# Minibinder mutations at the surface of an Enterococcus YopX domain protein

The target is a YopX protein domain-containing protein from Enterococcus.

Target sequence: MVPKFRAWDKHVKKIRKVTEIHFDDSLIYLKANNGKGYYCSFSDIELMQSTGLLNCETEDGKNVEGWEGDIADVGWSEQNGEFNSHRIILKSPFDYSTDEARWLIHAEYIIIRGNIYENPELLEQTNEN

Starting binder sequence: MSIKERMIELIENFDGDPKEFVKKGDEILKNASEEELKLYYTILAAIKIYAIYDPSILEAVLAKIYAN

Predicted structure:
């Protein structure tokens, strides 16, 4: 699989598509949604790689690709119609903890809720304990 | 057969059916040690999730098993 990247642009506060990485100059070429591109230094962005996970869903059921830094609920339906899910941050295939891997093995769904840059509040839902 | 040997056989015979694959993996690991669970759950998850889309993951997984 060919690696794919996106970047959080810390200045604009937007996720951008990455089309070029210039390692010698530490420059990265980003494209905005209108197709216009611009260069940034590596220090201006946070880089995310595609996980290769192609069967994730949005809340409204659209099929989407999973990226490093995506916040996902992984889980299964119970017989009584309730959902049993665990919230994780998506990462490279071999970087999951044993518990996360166990949840992923048995998961019937992976629902993308947001990502750590746009939606950090999603990681605070259980902090009241 | 050892858990390692059974896992290698399961992985080598993966035919793209994730439900049966997970079922067989769970059975193999039913009495596995914590150390074996740590190694093999990550491997099973990678295969379940990625092998339909990227069969080269199977080679990477087998290399990881043989290194341990």
């Amino acid at each position: 699989m060919v690696p794919k990247f996106r970047a959080w642009d810390k200045h604009v506060k937007k996720i951008r598509k990455v089309t070029e990485i210039h390692f010698d100059d530490s420059l990265i070429y980003l494209k905005a949604n209108n197709g216009k591109g611009y260069y940034c230094s590596f220090s201006d962005i946070e880089l995310m790689q595609s996980t290769g996970l192609l069967n994730c869903e949005t809340e409204d059921g659209k099929n989407v690709e999973g990226w490093e830094g995506d916040i996902a609920d992984v889980g299964w339906s119970e017989q009584n119609g309730e959902f049993n899910s665990h919230r994780i941050i998506l990462k490279s295939p071999f970087d999951y903890s044993t518990d996360e891997a166990r949840w992923l093995i048995h998961a019937e769904y992976i629902i993308i809720r947001g990502n750590i840059y746009e939606n950090p509040e999603l990681l605070e839902q259980t902090n009241e304990n | 057969m050892s858990i390692k040997e059974r896992m290698i056989e399961l992985i080598e015979n993966f035919d793209g059916d994730p439900k049966e694959f997970v079922k067989k993996g769970d059975e193999i690991l039913k009495n596995a040690s914590e150390e074996e669970l740590k190694l093999y759950y990550t491997i099973l998850a990678a295969i379940k999730i990625y092998a339909i889309y990227d069969p080269s993951i199977l080679e990477a997984v087998l290399a990881k098993i043989y290194a341990n």

The structures and binding effects here are all model predictions, and experiments might show something different.

## Step 1: T42Y

The binder bearing T42Y is predicted to engage the target less tightly than the running best, which for now is the starting design. T42, on binder helix 3, rests against target F94. With tyrosine there, the binder cannot be placed on the target with confidence. The ring may be too bulky for the site, but there are no reliable contacts to confirm this. T42 stays.

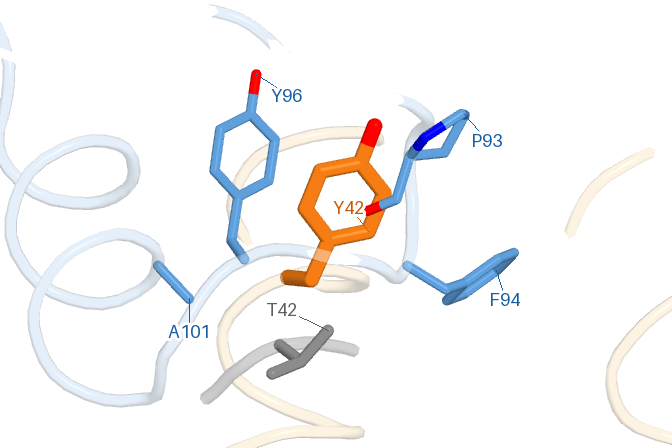
T42Y beside target P93, F94, Y96 and A101, with the old side chain in gray, the new one in orange and target residues in blue. Here and below, any dashes link polar atoms that lie close in one sampled model; some don't hold up in repeat predictions, and the text doesn't count them.

## Step 2: A60Q

If you make A60Q in this binder, predicted binding stays about where it was. A60, on binder helix 4, has no consistent contact with the target, whereas the longer glutamine reaches target F94. An added contact need not bring a net gain, perhaps because holding a flexible side chain still has its own cost. The mutation is not kept.

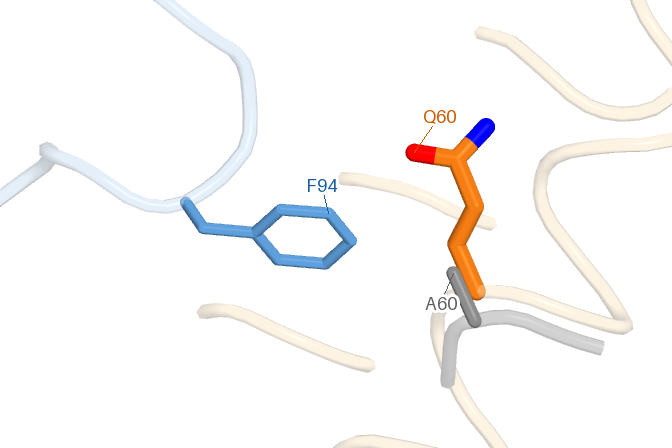
A60Q shown with target F94.

## Step 3: Y50W

Annotation for Y50W: predicted to be roughly affinity-neutral. Y50, on binder helix 3, lies against target loop residues T51, G52, L53 and P93. Tryptophan covers the same residues and makes a hydrogen bond to the backbone of target T51. Either aromatic ring seems able to serve this patch, and the running best keeps Y50.

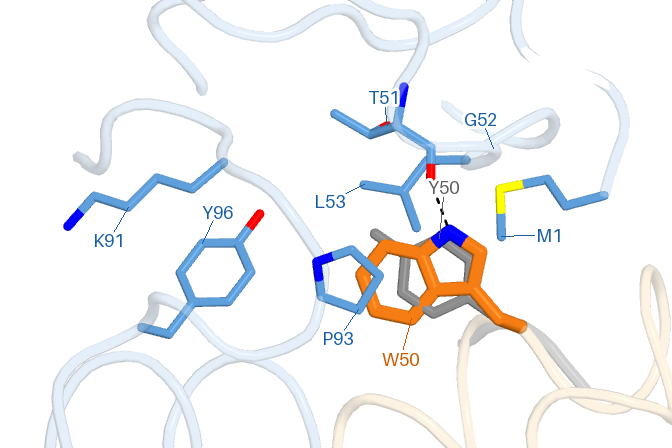
Y50W among target residues including T51, G52, L53 and P93.

## Step 4: A46R

The binder bearing A46R is expected to hold the target less tightly than the running best does. The methyl group of A46, on binder helix 3, touches target F94. The arginine variant yields no dependable model of the complex, so we can only infer that a long, charged side chain fits poorly beside that ring. Alanine is retained.

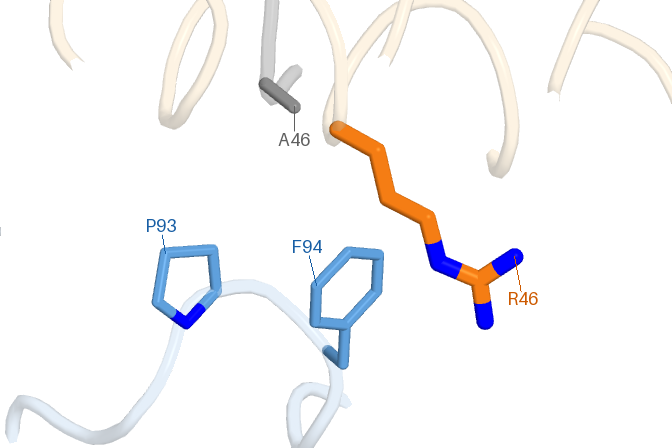
A46R next to target P93 and F94.

## Step 5: D26Y

If you make D26Y, predicted binding goes up sharply. On binder helix 2, D26 forms a hydrogen bond to target H106, while the new tyrosine leans on neighboring I105 of the same target helix. Covering that hydrophobic side chain with a ring plausibly pays better than bringing a well-hydrated carboxylate to the interface.

The gain comes even though binder Y41, A46 and Y53 lose their contacts with target I105, F94 and L54, respectively. The D26Y variant becomes the running best.

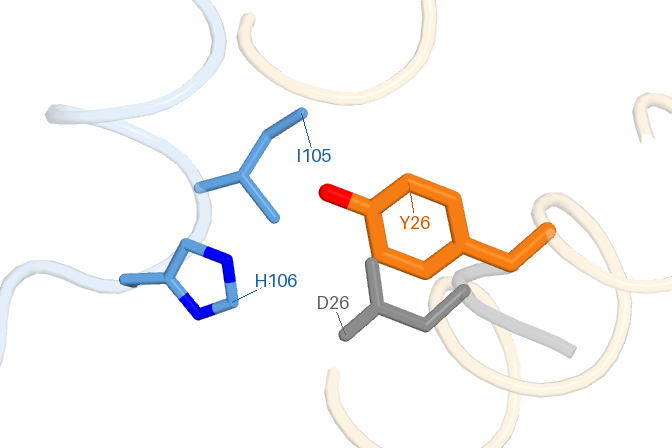
D26Y alongside target I105 and H106.

## Step 6: I49N

Annotation for I49N: predicted to be affinity-enhancing. I49, on binder helix 3, sits against target L53 and L104. Asparagine still touches L53 and forms a hydrogen bond to the L104 backbone. A polar group can suit hydrophobic surroundings when the main chain offers it a partner, which may be what helps here.

Elsewhere, binder Y41 and Y53 regain target I105 and L54, while binder K48 loses its hydrogen bond to the target I105 backbone. The running best now carries D26Y/I49N.

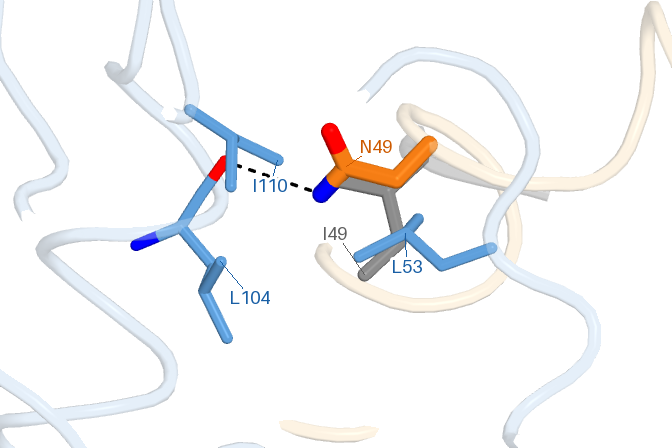
I49N with target L53, L104 and I110.

## Step 7: T42Y with D26Y/I49N in place

With T42Y added, this binder is predicted to engage the target far less tightly than the running best does. Binder T42 only grazes target P93, F94, Y96 and A101. Tyrosine presses on F94, as binder I57 now does too, but binder Y50 loses the hydrogen bond it makes to the target T51 backbone in the running best. Together with step 1, this suggests that the large ring disturbs how helix 3 seats. The mutation is dropped.

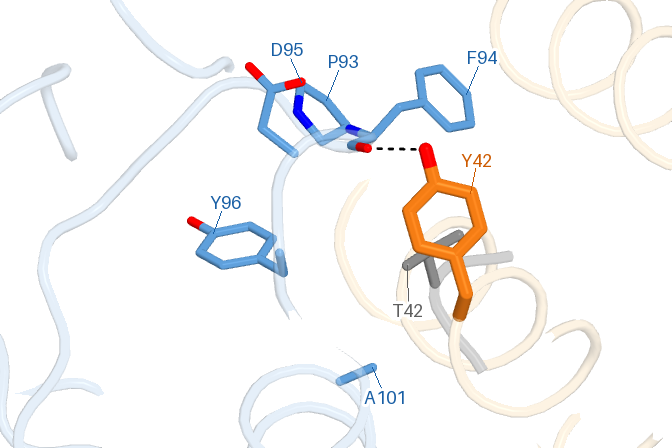
T42Y near target P93, F94, D95, Y96 and A101.

## Step 8: A60Q with D26Y/I49N in place

If you make A60Q in this background, modelled binding essentially stays put. Binder A60 already touches target F94 here, and glutamine does the same. Binder A46 and I57 also come against F94, while the hydrogen bond from binder Y50 to target T51 disappears. These changes may offset one another, and A60 remains.

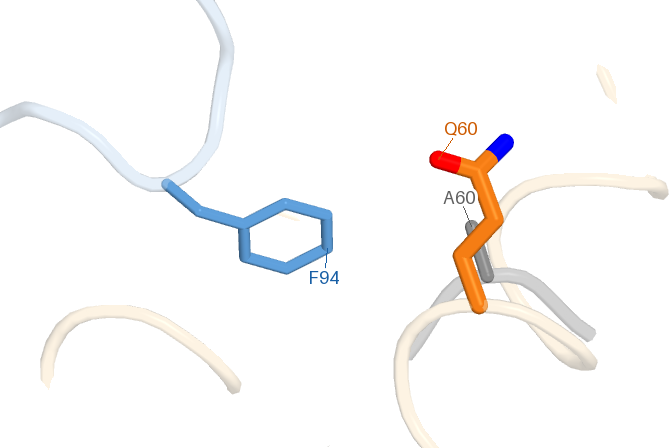
A60Q in the D26Y/I49N binder, with target F94.

## Step 9: D54P

Annotation for D54P: predicted to be strongly affinity-reducing. D54, in the loop between binder helices 3 and 4, just brushes target M1, and proline makes no lasting contact.

The larger changes are around it. Binder Y53 leaves target L54 and N55, and binder Y50 loses its hydrogen bond to target T51. New contacts from binder N49 and A51 to target L54, and from binder K48 to the target I105 backbone, do not compensate. Proline restricts backbone angles and lacks an amide hydrogen, so it probably reshapes the loop and shifts its neighbors. D54 stays.

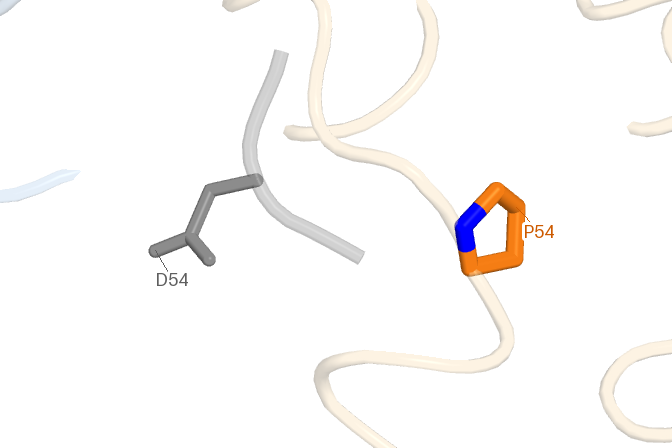
D54P with the old binder laid onto the new pose, and no target residue near enough to draw.

## Step 10: Y41S

The binder bearing Y41S is computed to engage the target less tightly than the running best does. Y41, on binder helix 3, spans the target's helical residues T98, R102 and I105. Serine makes only glancing contact with target T98, A101 and I105, and is likely too short to cover this surface. Tyrosine is kept.

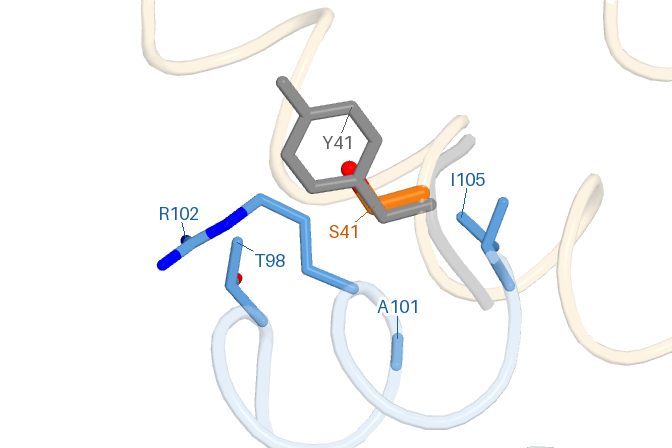
Y41S facing target T98, A101, R102 and I105.

## Step 11: Y26F

If you make Y26F, predicted binding hardly moves. In the running best, binder Y26 lies against target I105 and H106 and also forms a hydrogen bond to H106. Phenylalanine gives up that bond but touches both residues, and binder A46 gains contact with target F94. This suggests that the benefit in step 5 owes more to the ring than to its hydroxyl. Y26 is retained.

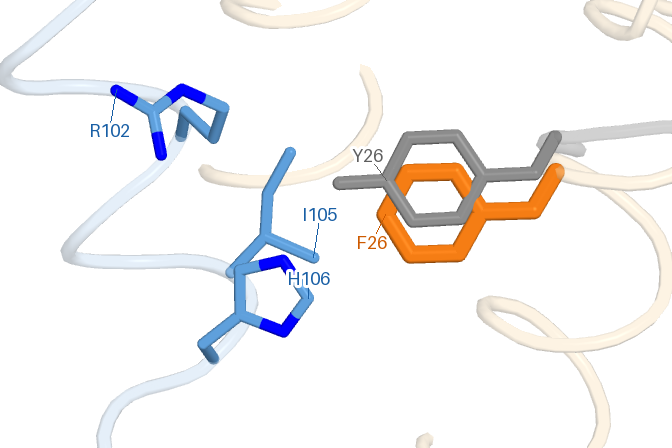
Y26F with target R102, I105 and H106.

## Step 12: K48N

Annotation for K48N: strongly affinity-reducing in the prediction. K48, on binder helix 3, runs along target I105 and forms hydrogen bonds to the backbone of target L104 and A107. A target helix ends here, and the free carbonyl oxygens at such an end are natural partners for lysine's ammonium group.

Asparagine, apparently too short, scarcely reaches target L104 and I105. Binder Y41 also loses target I105, and binder Y50 its hydrogen bond to target T51. Lysine stays.

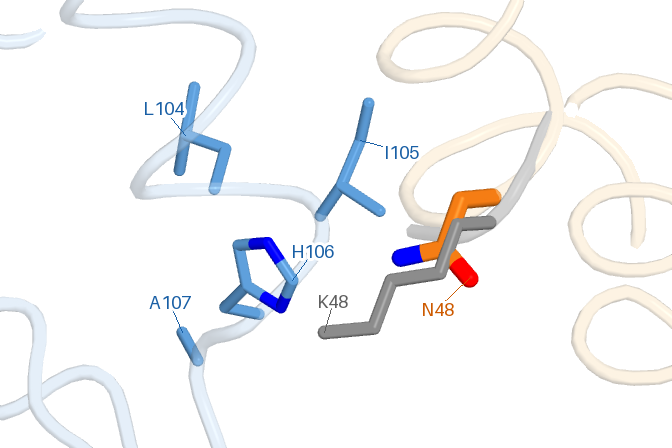
K48N beside target L104, I105, H106 and A107.

## Step 13: A46K

The binder bearing A46K is predicted to hold the target far more weakly than the running best does. Binder A46 lightly touches target P93 and F94, and with lysine no reliable bound arrangement emerges. As with arginine in step 4, length, charge or both may be responsible. A residue that makes little contact can still be hard to replace, and A46 is kept.

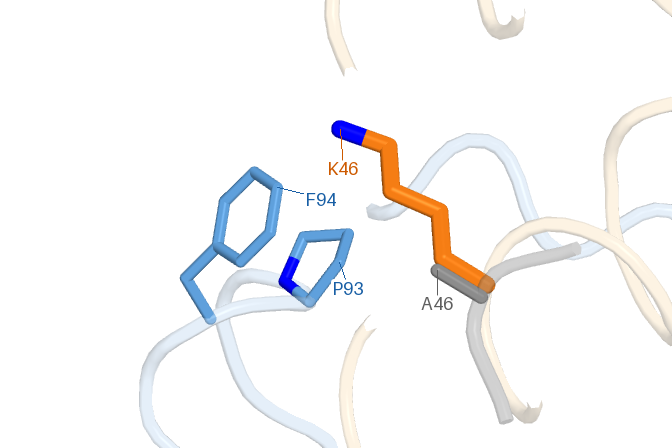
A46K near target P93 and F94.

## Step 14: V22K

If you make V22K, expected binding goes down. V22, on binder helix 2, touches target I105, and so does the lysine. Binder I57 gains target F94, while binder Y50 loses its hydrogen bond to target T51. Similar shifts are harmless in step 8, so the contacts do not clearly explain the drop. Placing a charge beside hydrophobic I105 may be the cost. Valine remains.

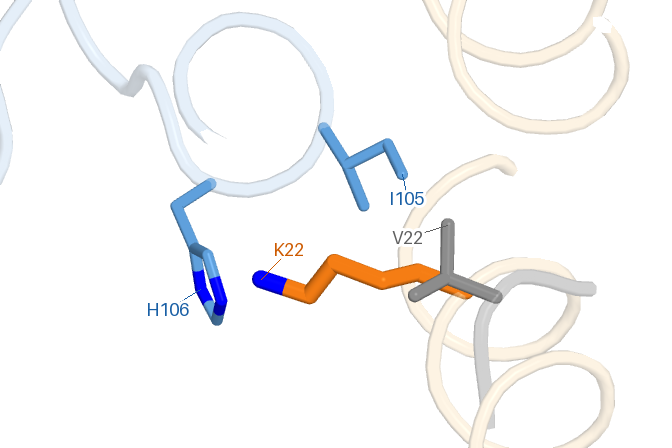
V22K with target I105 and H106.

## Step 15: K48V

Annotation for K48V: predicted to be affinity-reducing. Valine cannot make the hydrogen bonds that binder K48 offers the backbone of target L104 and A107, and it only skims target I105. A shorter polar residue and a shorter nonpolar one have both fared worse, which suggests that the site needs a hydrogen bond donor with a long reach. K48 is kept.

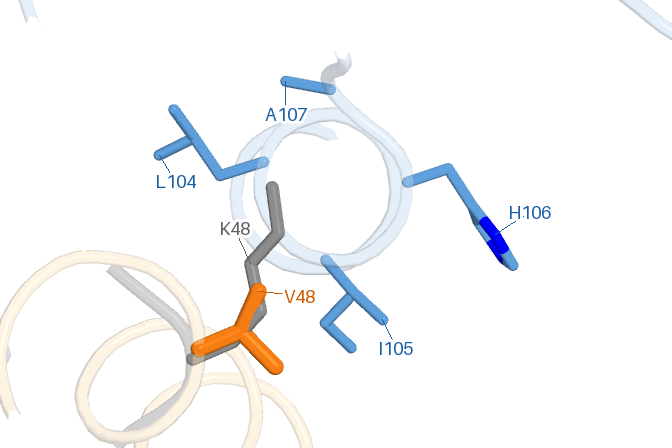
K48V next to target L104, I105, H106 and A107.

## Step 16: Y41I

The binder bearing Y41I is predicted to engage the target about as tightly as the running best does. Isoleucine keeps tyrosine's contacts with target T98 and R102 and trades target I105 for A101. Binder A45 picks up I105, binder A46 and I57 meet target F94, and binder Y50 loses its hydrogen bond to target T51. Set beside serine in step 10, this points to nonpolar bulk as the requirement, with or without a ring. Y41 stays.

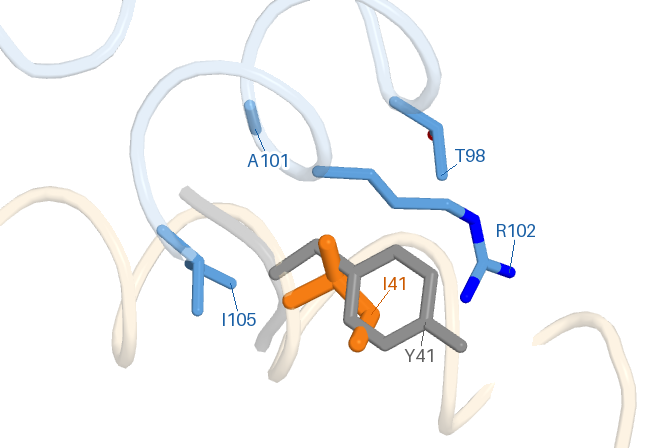
Y41I opposite target T98, A101, R102 and I105.

## Step 17: T42L

If you make T42L, predicted binding goes up. Where binder T42 only grazes the target, leucine settles against target F94, Y96 and A101. It seems to fill this hydrophobic site without the crowding suspected for the longer, more rigid tyrosine. T42L is carried forward.

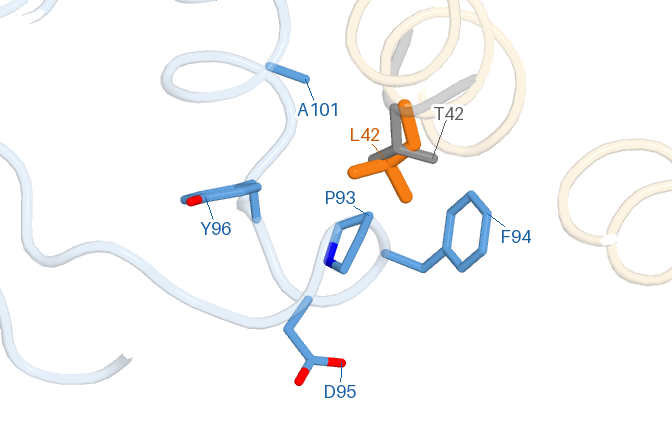
T42L among target P93, F94, D95, Y96 and A101.

## The resulting design: D26Y/T42L/I49N

The best design overall carries D26Y/T42L/I49N. It is predicted to bind far better than the starting design, and its interface is modelled with confidence.

Final binder sequence: MSIKERMIELIENFDGDPKEFVKKGYEILKNASEEELKLYYLILAAIKNYAIYDPSILEAVLAKIYAN

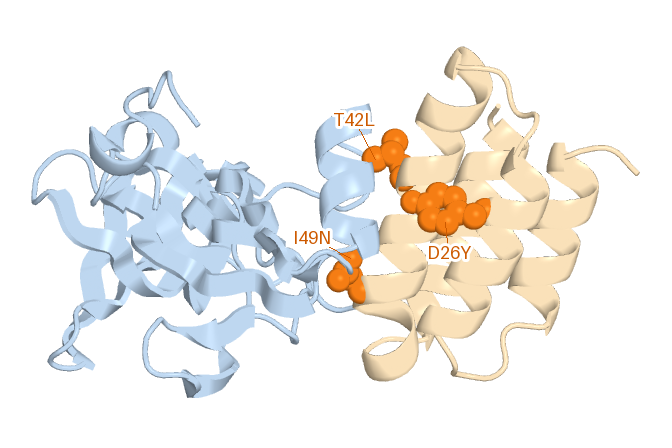
The whole final complex, with the target in pale blue, the binder in pale orange and the side chains that differ from the start as orange spheres.

## What this target wants from a binder

Binder helix 3 carries most of the interface, supported by helices 2 and 4. Around target I105 and H106, the predictions favor nonpolar cover: an aromatic ring at binder position 26, and valine over lysine at 22. Nearby, against target T98 and R102, binder position 41 does better with a substantial side chain such as tyrosine or isoleucine than with serine.

The predictions also favor hydrogen bonds to the target backbone. Binder K48 reaches target L104 and A107, and binder N49 bonds to L104, as well as to target N55 in the final design. Binder position 50 accepts tyrosine or tryptophan against target T51, G52, L53 and P93.

Around target F94, fit appears to matter most. The predictions favor leucine at binder position 42 and alanine at 46, while glutamine offers nothing over alanine at 60. They argue against tyrosine at binder position 42, long positively charged residues at 46, shorter replacements for K48, and proline in the loop at 54.